# A helical minibinder against the strands and loops of a HicB-like antitoxin

The site on this HicB-like antitoxin domain-containing protein from Companilactobacillus posed a problem of mixed chemistry. Its strands offered a tyrosine ring among small hydroxyl-bearing side chains, while its loops set proline and leucine among charged and amide groups. A binder had to cover the nonpolar surfaces while leaving their polar neighbours a partner or access to water.

Target sequence: MKKRLIVYPAIFDDTANKPGVYSVTFPDVPDALTYGNSLAEALERAPETLGLSLYELEKLPTPSDLNQLRTSNPNSTVNLVSVDLEHIKSQAKIKNTIH

Starting minibinder, 93 residues: EPTRLEILLRLVAKLIKKAKDPELKKRLTEAGIALAPLAAIGPSEVKVENVEKVIEALEEIAKLPGATPEEKKAIQDIIEGLKIAVEEVKAAQ

Co-folded model of the target and the binder:
């Protein structure tokens, strides 16, 4: 099966309300908004959220620079998130078939 | 089972994705970024004033000339849901 790996920076922030509870935003993919009740959960949710926002797009947005985002968000964890868009596409078909 | 705030965040994300007017898309994105941490923490710990700030932002967004009638209706439905969320937050605390 052919893979289509893509990478975008995400901002993981737990400073807004309660430490350890994260919001996840993607500056280049504004509709890819998610969260987690731990960093681990947020990291687990981020690839699927990113992929669901992108897999139907004809042209993908240009990723922002990781270092610039870290400078602009010094109190957040800013890391790259990768996802296989072919995997997301196949999972979206399974969900539609099952439901 | 998702909370009301989680459902409302998904609806905002859907509007962001579909918005074609650049200013509308930008303002909806700012509202979504503000809403995301509130959805994450949930109704037992979220501050009412933070939900009310999102409501105020969306009320101004609904007035943007670039919002279609359908988008204005969807924004108003989200505002109504957030007002219910405010009452749920007050009851949980």
């Amino acid at each position: 099966m052919k893979k289509r790996l893509i990478v975008y920076p995400a901002i993981f922030d737990d400073t807004a309300n309660k430490p350890g509870v994260y919001s996840v935003t993607f500056p280049d993919v504004p509709d890819a908004l998610t969260y987690g009740n731990s960093l681990a959960e947020a990291l687990e949710r981020a690839p699927e959220t990113l992929g669901l926002s992108l897999y139907e797009l004809e042209k993908l947005p240009t990723p922002s620079d990781l270092n610039q985002l870290r400078t602009s968000n010094p109190n957040s964890t800013v890391n790259l998130v990768s996802v296989d868009l072919e995997h997301i596409k196949s999972q979206a078909k399974i969900k539609n078939t099952i439901h | 089972e998702p909370t009301r705030l989680e459902i409302l965040l998904r609806l905002v994300a859907k509007l962001i994705k579909k918005a074609k007017d650049p200013e509308l898309k930008k303002r909806l994105t700012e509202a979504g970024i503000a809403l995301a941490p509130l959805a994450a923490i949930g109704p037992s710990e979220v501050k009412v004033e933070n939900v009310e700030k999102v409501i105020e932002a969306l009320e101004e967004i609904a007035k943007l000339p670039g919002a279609t009638p359908e988008e204005k209706k969807a924004i108003q439905d989200i505002i109504e849901g957030l007002k219910i969320a405010v009452e749920e937050v007050k009851a949980a605390q």

All structures and outcomes described here were computed from models of the complex, and none was measured. Each trial edited the best design so far, called the parent, and was compared with it.

## The helix 1 face and the target's Pro30 to Tyr35 stretch

R10A, compared with the parent, was predicted to reduce affinity for the target. Binder Arg10, on helix 1, had donated a hydrogen bond to the backbone of target Leu33, whereas alanine kept no consistent contact. A methyl group has neither the reach nor the donors for that bond, which probably explained the loss.

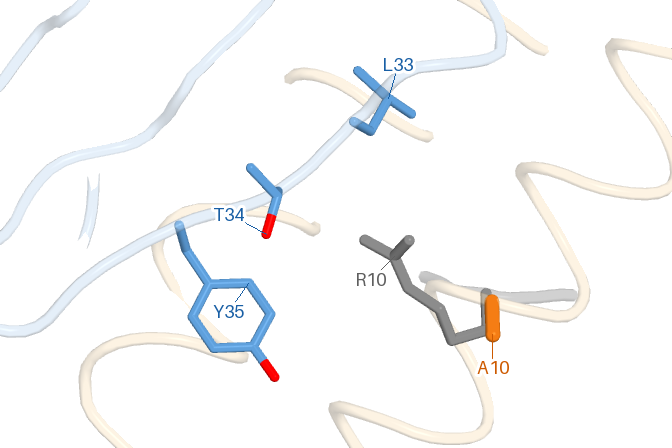
R10A beside target Leu33, Thr34 and Tyr35, with the old side chain in gray, the new one in orange and the target's residues in blue. In every panel, a dashed line is a polar contact in that particular model; the text goes by what most predictions agree on, which may be fewer bonds.

In the models, the T29I variant engaged the target less strongly than the parent did. Binder position 29, on helix 2, rested against target Pro30 as either threonine or isoleucine. A more hydrophobic side chain might seem well suited to a proline ring, but it found no new partner, and the contacts did not explain the decline.

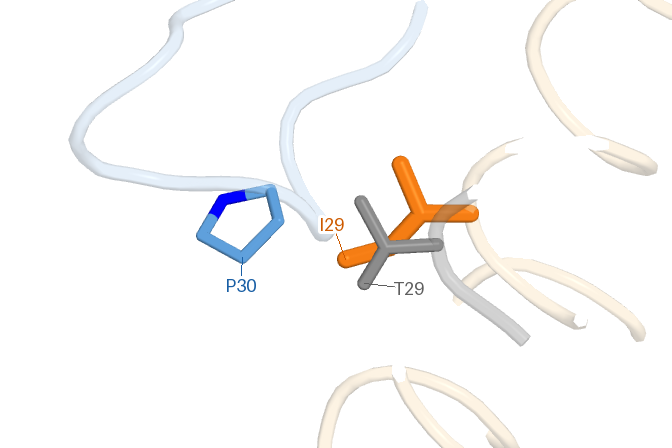
T29I beside target Pro30.

The prediction for A13G was a large setback. Binder Ala13, on helix 1, had only grazed target Asp31 and Leu33. Glycine kept the light touch on Asp31 alone, while binder Pro37 gained contact with target Asn17. These changes seemed small for such a penalty, so glycine's tendency to destabilize helices may have added to the cost of removing the methyl group.

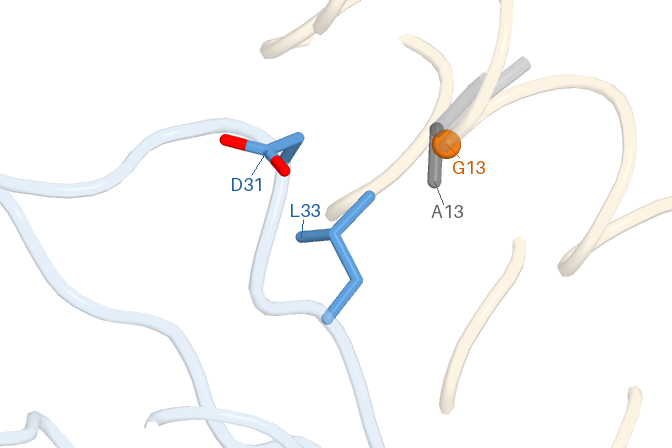
A13G near target Asp31 and Leu33.

With L9Y, the binder was predicted to underperform the parent by a wide margin. Binder Leu9, on helix 1, had lain against target Leu33 and Tyr35. Tyrosine met target Pro30 and Leu33 instead, and the binder shifted: its Glu6 lost both the hydrogen bond and the packing with target Tyr35, and its Ile16 left target Pro30. The larger ring apparently could not be housed without displacing other parts of the helix.

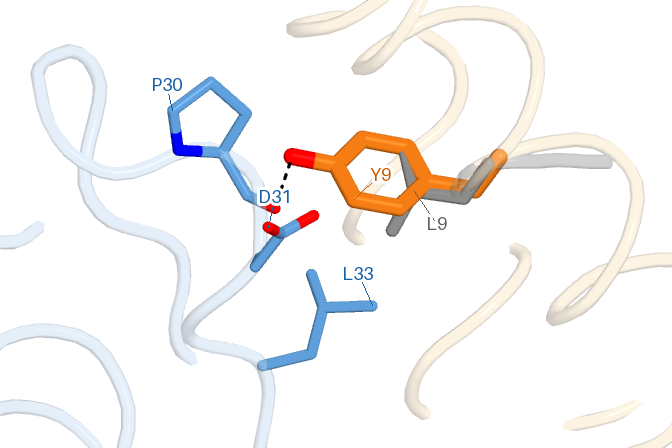
L9Y with target Pro30, Asp31 and Leu33, the old binder laid onto the new pose.

## Both helices around target Tyr35

Following L9Y+P37Y+I41Y, predicted binding was greatly reduced. Besides replacing binder Leu9, this trial put tyrosines on helix 2, where Pro37 had contacted target Ala16 and Ser23, and Ile41 had contacted target Asn17 and Lys18. The variant could not be placed reliably on the target. Since L9Y had been damaging alone, the result said little about the other edits.

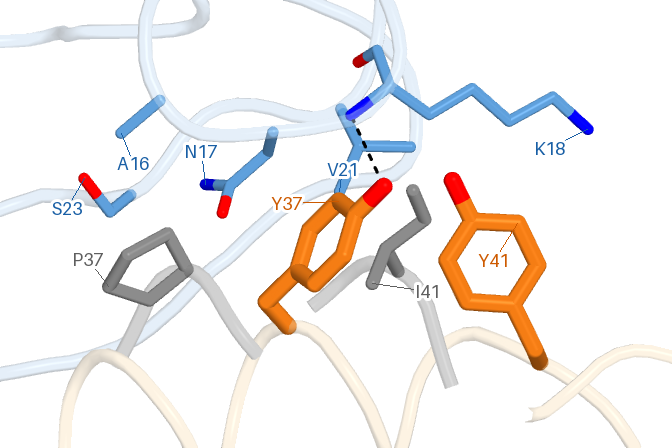
The P37Y and I41Y edits near target Ala16, Asn17, Lys18, Val21 and Ser23.

E6R was expected to come out ahead of the parent if tested, and it was carried forward. Binder Glu6, on helix 1, had both hydrogen-bonded to target Tyr35 and leaned against it, while arginine kept only the packing. Arginine can sit favorably against an aromatic ring, but the contacts did not establish why it helped. The hydrogen bond, at least, appeared dispensable.

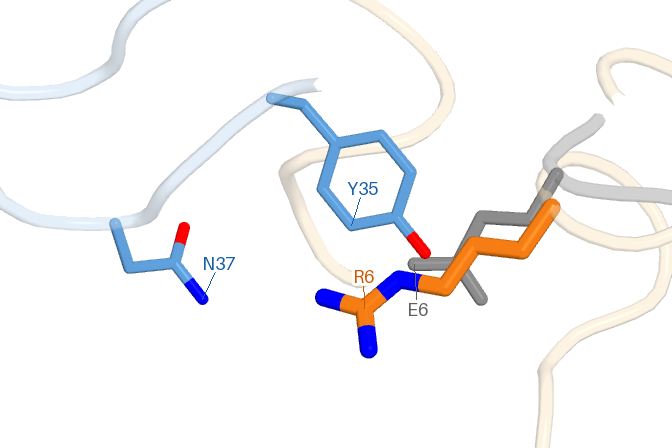
E6R beside target Tyr35 and Asn37.

R6E+A36I+E52K, compared with the Arg6 parent, was predicted to enhance affinity, and this variant became the new parent. Restoring binder Glu6 brought back the hydrogen bond to target Tyr35. On helix 2, Ala36 had only brushed target Ser23, Thr34 and Tyr35, whereas Ile36 packed against Ser23, Leu33 and Tyr35, and binder Pro37 gave up its contact with Ser23. Binder position 52, on helix 3, had no lasting target contact with either charge.

Isoleucine filling spare room over the strands was the most plausible source of the gain. It was never tried alone, however, and the charge reversal at position 52 could have contributed indirectly.

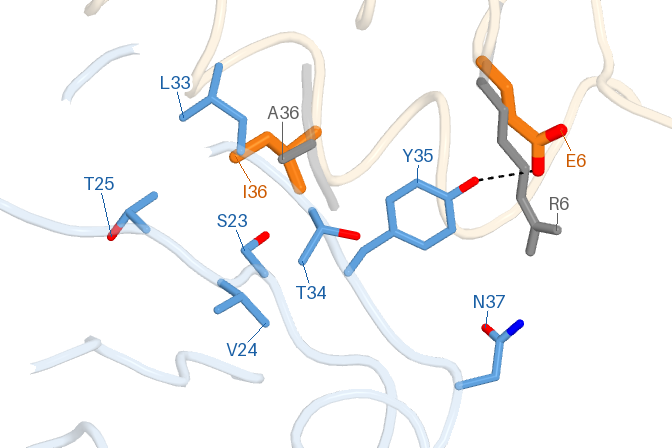
The A36I and R6E edits among target residues including Ser23, Leu33, Thr34 and Tyr35.

The E6F+I36M+A40L variant was modelled as engaging the target far less strongly than the parent did. Binder Glu6, Ile36 and Ala40 had all touched target Tyr35, with Ile36 also reaching Ser23 and Leu33. No dependable arrangement of the complex emerged after the edits. Added bulk around one tyrosine may have overcrowded it, although no single edit could be blamed.

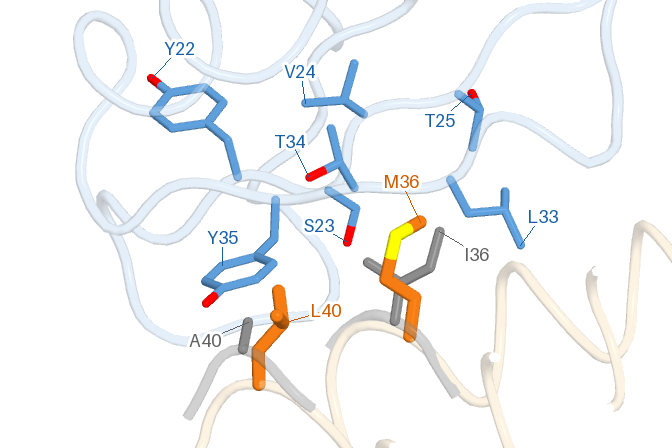
The I36M and A40L edits near target Ser23, Leu33, Tyr35 and their neighbours.

## Helix 2 along the strands and the target's Asn17 loop

The computed verdict on I33W+P37S+A40L was a large setback. In the parent, binder Ile33 had covered target Thr25 and binder Ala40 had met target Tyr35. Binder Pro37 had rested on target Ala16, with a backbone hydrogen bond to Asn17. The variant's placement was too uncertain to show new contacts. Tryptophan and leucine might have held helix 2 away from the strands, but the loss of proline was inseparable from those changes.

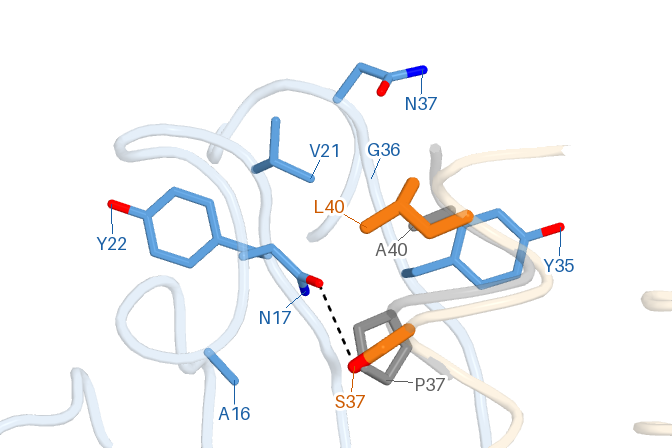
The A40L and P37S edits with target residues including Ala16, Asn17, Val21 and Tyr35.

When I41V was assessed, the binder was predicted to perform like the parent, so Ile41 was retained. Binder Ile41 had packed against target Asn17, while the shorter valine only skimmed Asn17, Val21 and Asn37. Close packing by the extra carbon seemed to contribute little at this largely polar patch.

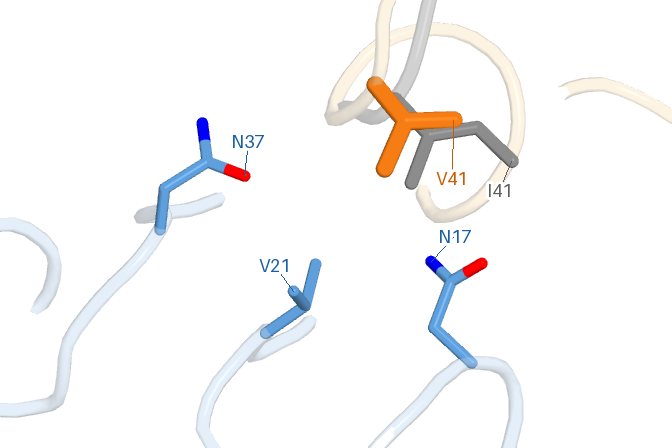
I41V near target Asn17, Val21 and Asn37.

Following P37Q, computed binding to the target was reduced. Binder Gln37 lay against target Ala16 and Asn17 but lacked the backbone hydrogen bond to Asn17 seen with proline. A new salt bridge between binder Glu6 and target Arg45 did not compensate. Proline's constrained ring may have held this part of helix 2 in a shape that suited the target loop.

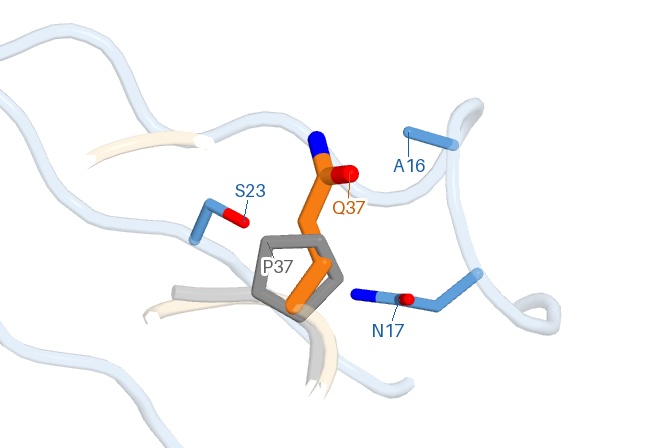
P37Q beside target Ala16, Asn17 and Ser23.

If tested, G32L was expected to fall far behind the parent. Binder Gly32, on helix 2, had made only glancing contact with target Leu33, and the leucine variant gave no trustworthy complex. Pairing two leucines might look attractive, but glycine probably allowed a close approach, to the target or within the binder, that left no room for a large side chain.

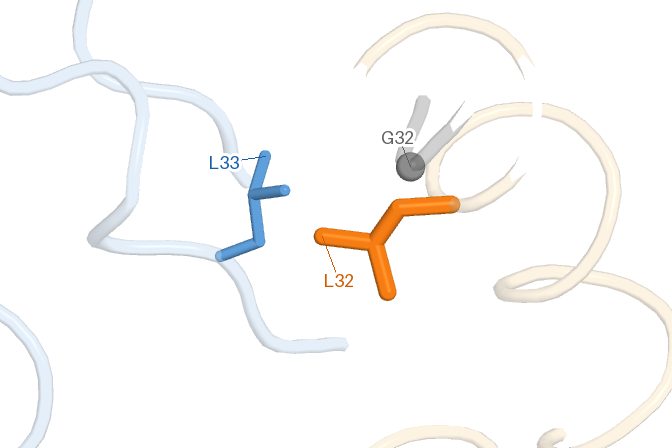
G32L beside target Leu33.

## The charged contacts and the neighbouring nonpolar patch

K17Q, compared with the parent, was predicted to preserve affinity, and it was not carried forward. Binder Lys17, on helix 1, had formed a salt bridge with target Asp31. Glutamine lost that bridge but kept the packing against Asp31 and the hydrogen bond to the backbone of target Ser53. The charge therefore seemed to add little, perhaps because the attraction was offset by the cost of drawing charged groups out of water.

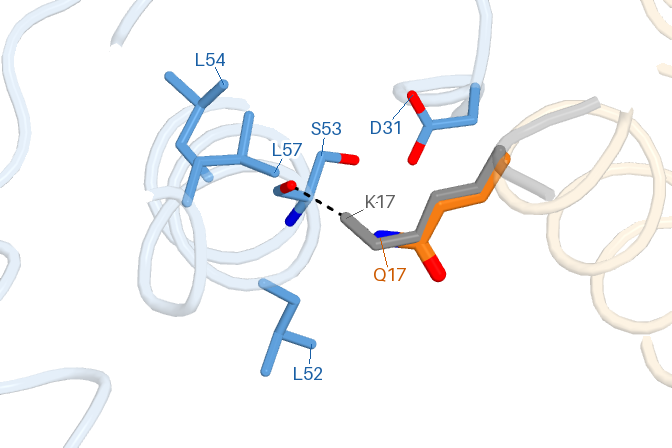
K17Q with target Asp31, Leu52, Ser53, Leu54 and Leu57.

The A13F+I36L+I41E variant engaged the target far less strongly than the parent in the predictions. Binder Ala13 had sat just within reach of target Asp31, Ile36 had covered target Ser23, Leu33 and Tyr35, and Ile41 had met target Asn17. The models did not settle on a position for the variant. A phenyl ring in place of the small Ala13 was a plausible source of strain, though altered branching at position 36 or the new charge at 41 could also have mattered.

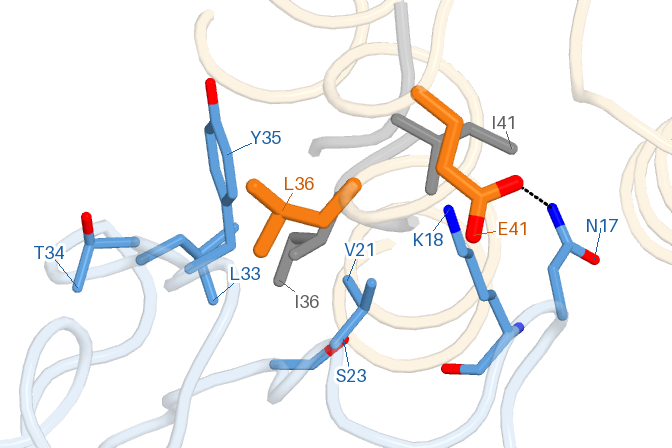
The I36L and I41E edits near target residues including Asn17, Lys18, Ser23, Leu33 and Tyr35.

For I16M+K17H+E45K, the modelled result was a large setback. Binder Ile16 had lain against target Pro30 and Asp31, Lys17 had bridged target Asp31 and Ser53, and Glu45, in a binder loop, had formed a salt bridge with target Lys18. No reliable contacts could be read from the variant. E45K replaced a complementary charge with a like one, and histidine may have been too short to reach Ser53, but neither explanation was tested separately.

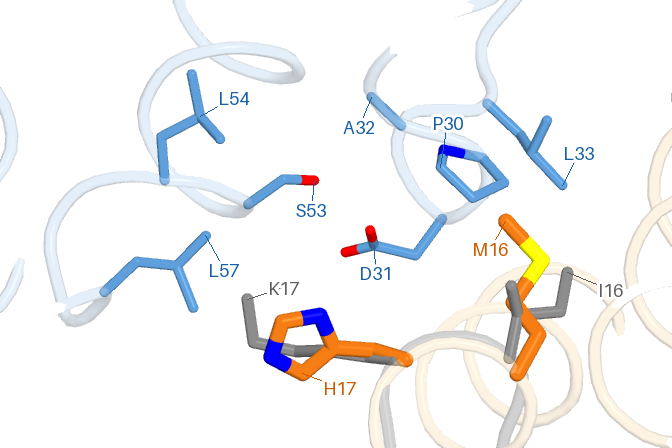
The K17H and I16M edits near target Pro30, Asp31, Leu33 and Ser53, the variant laid onto the earlier design's pose.

On assessment of L9F+K17Q+I36M, the binder was predicted to underperform the parent severely. Binder Phe9 kept target Leu33 and Tyr35 and added Thr34, while Met36 kept target Ser23 and Tyr35 but exchanged Leu33 for Thr34. Binder Gln17 left target Asp31, lay against Leu52, and hydrogen-bonded to Ser53 and the backbone of Thr49.

The changes spread further. Binder Ile16 lost target Pro30, binder Pro37 lost target Ala16, and binder Ile33 moved from target Thr25 to Leu33. Binder Lys25 gained a salt bridge with target Asp31, but binder Arg10 came close to the like charge of target Arg45. Because K17Q alone had been neutral, suspicion fell on the edits at positions 9 and 36, or on the combination.

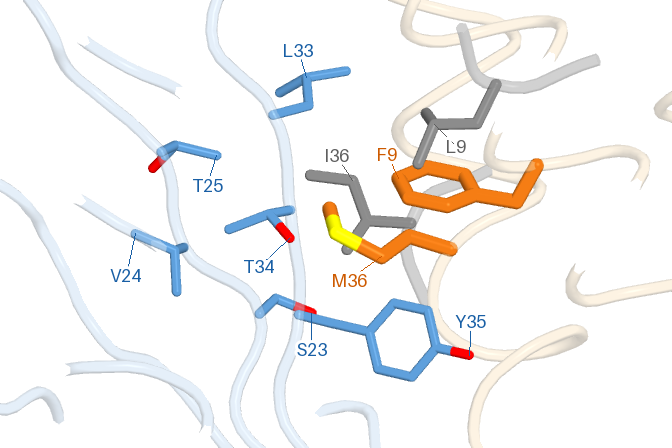
The I36M and L9F edits with target Ser23, Val24, Thr25, Leu33, Thr34 and Tyr35.

## The interface as a whole

The best design came from the R6E+A36I+E52K trial. Since position 6 had returned to glutamate, it differed from the start only by A36I+E52K. It was predicted to bind far better than the starting design, and its interface was modelled with confidence.

Final sequence: EPTRLEILLRLVAKLIKKAKDPELKKRLTEAGIALIPLAAIGPSEVKVENVKKVIEALEEIAKLPGATPEEKKAIQDIIEGLKIAVEEVKAAQ

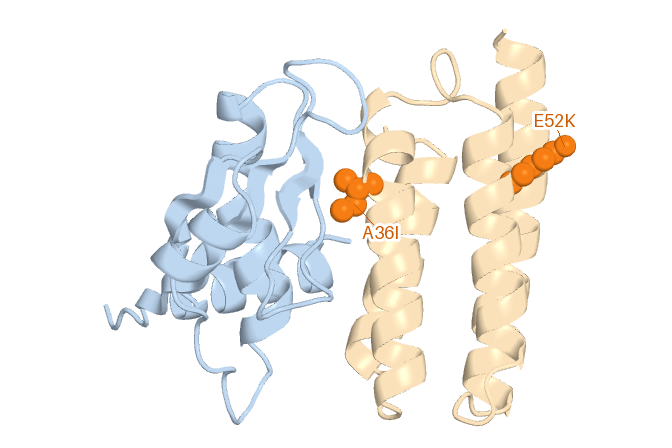
The whole final complex, with the target in pale blue, the binder in pale orange and the side chains changed by A36I+E52K as orange spheres.

The predictions favored closely fitted aliphatic side chains over target Leu33 and Tyr35. Binder Leu9 and Ile36 met both, with Ala39 and Ala40 also against the tyrosine. Binder Ile16 on target Pro30 and Asp31, and binder Ile33 on target Thr25, extended that surface. Binder position 6 accepted glutamate or arginine against Tyr35. Arginine did better in the starting background and remained untried alongside A36I+E52K.

Around this patch, the models favored keeping binder Pro37 at the target's Asn17 loop, threonine over isoleucine at position 29, and arginine over alanine at position 10, although neither Thr29 nor Arg10 was among the final design's main contacts. Position 17 accepted lysine or glutamine, both able to donate a hydrogen bond to the backbone of target Ser53, and position 41 accepted isoleucine or valine. Binder Glu45 complemented target Lys18, but its own contribution was never isolated.

The clearest things to avoid were tyrosine at binder position 9, glycine at 13 and a bulky residue such as leucine at 32. Every combination that introduced an aromatic side chain also fared much worse, though the blame could not be assigned to the rings alone. Overall, the predictions favored modest nonpolar filling over the target's strands, with the small Ala13 and Gly32 left in place.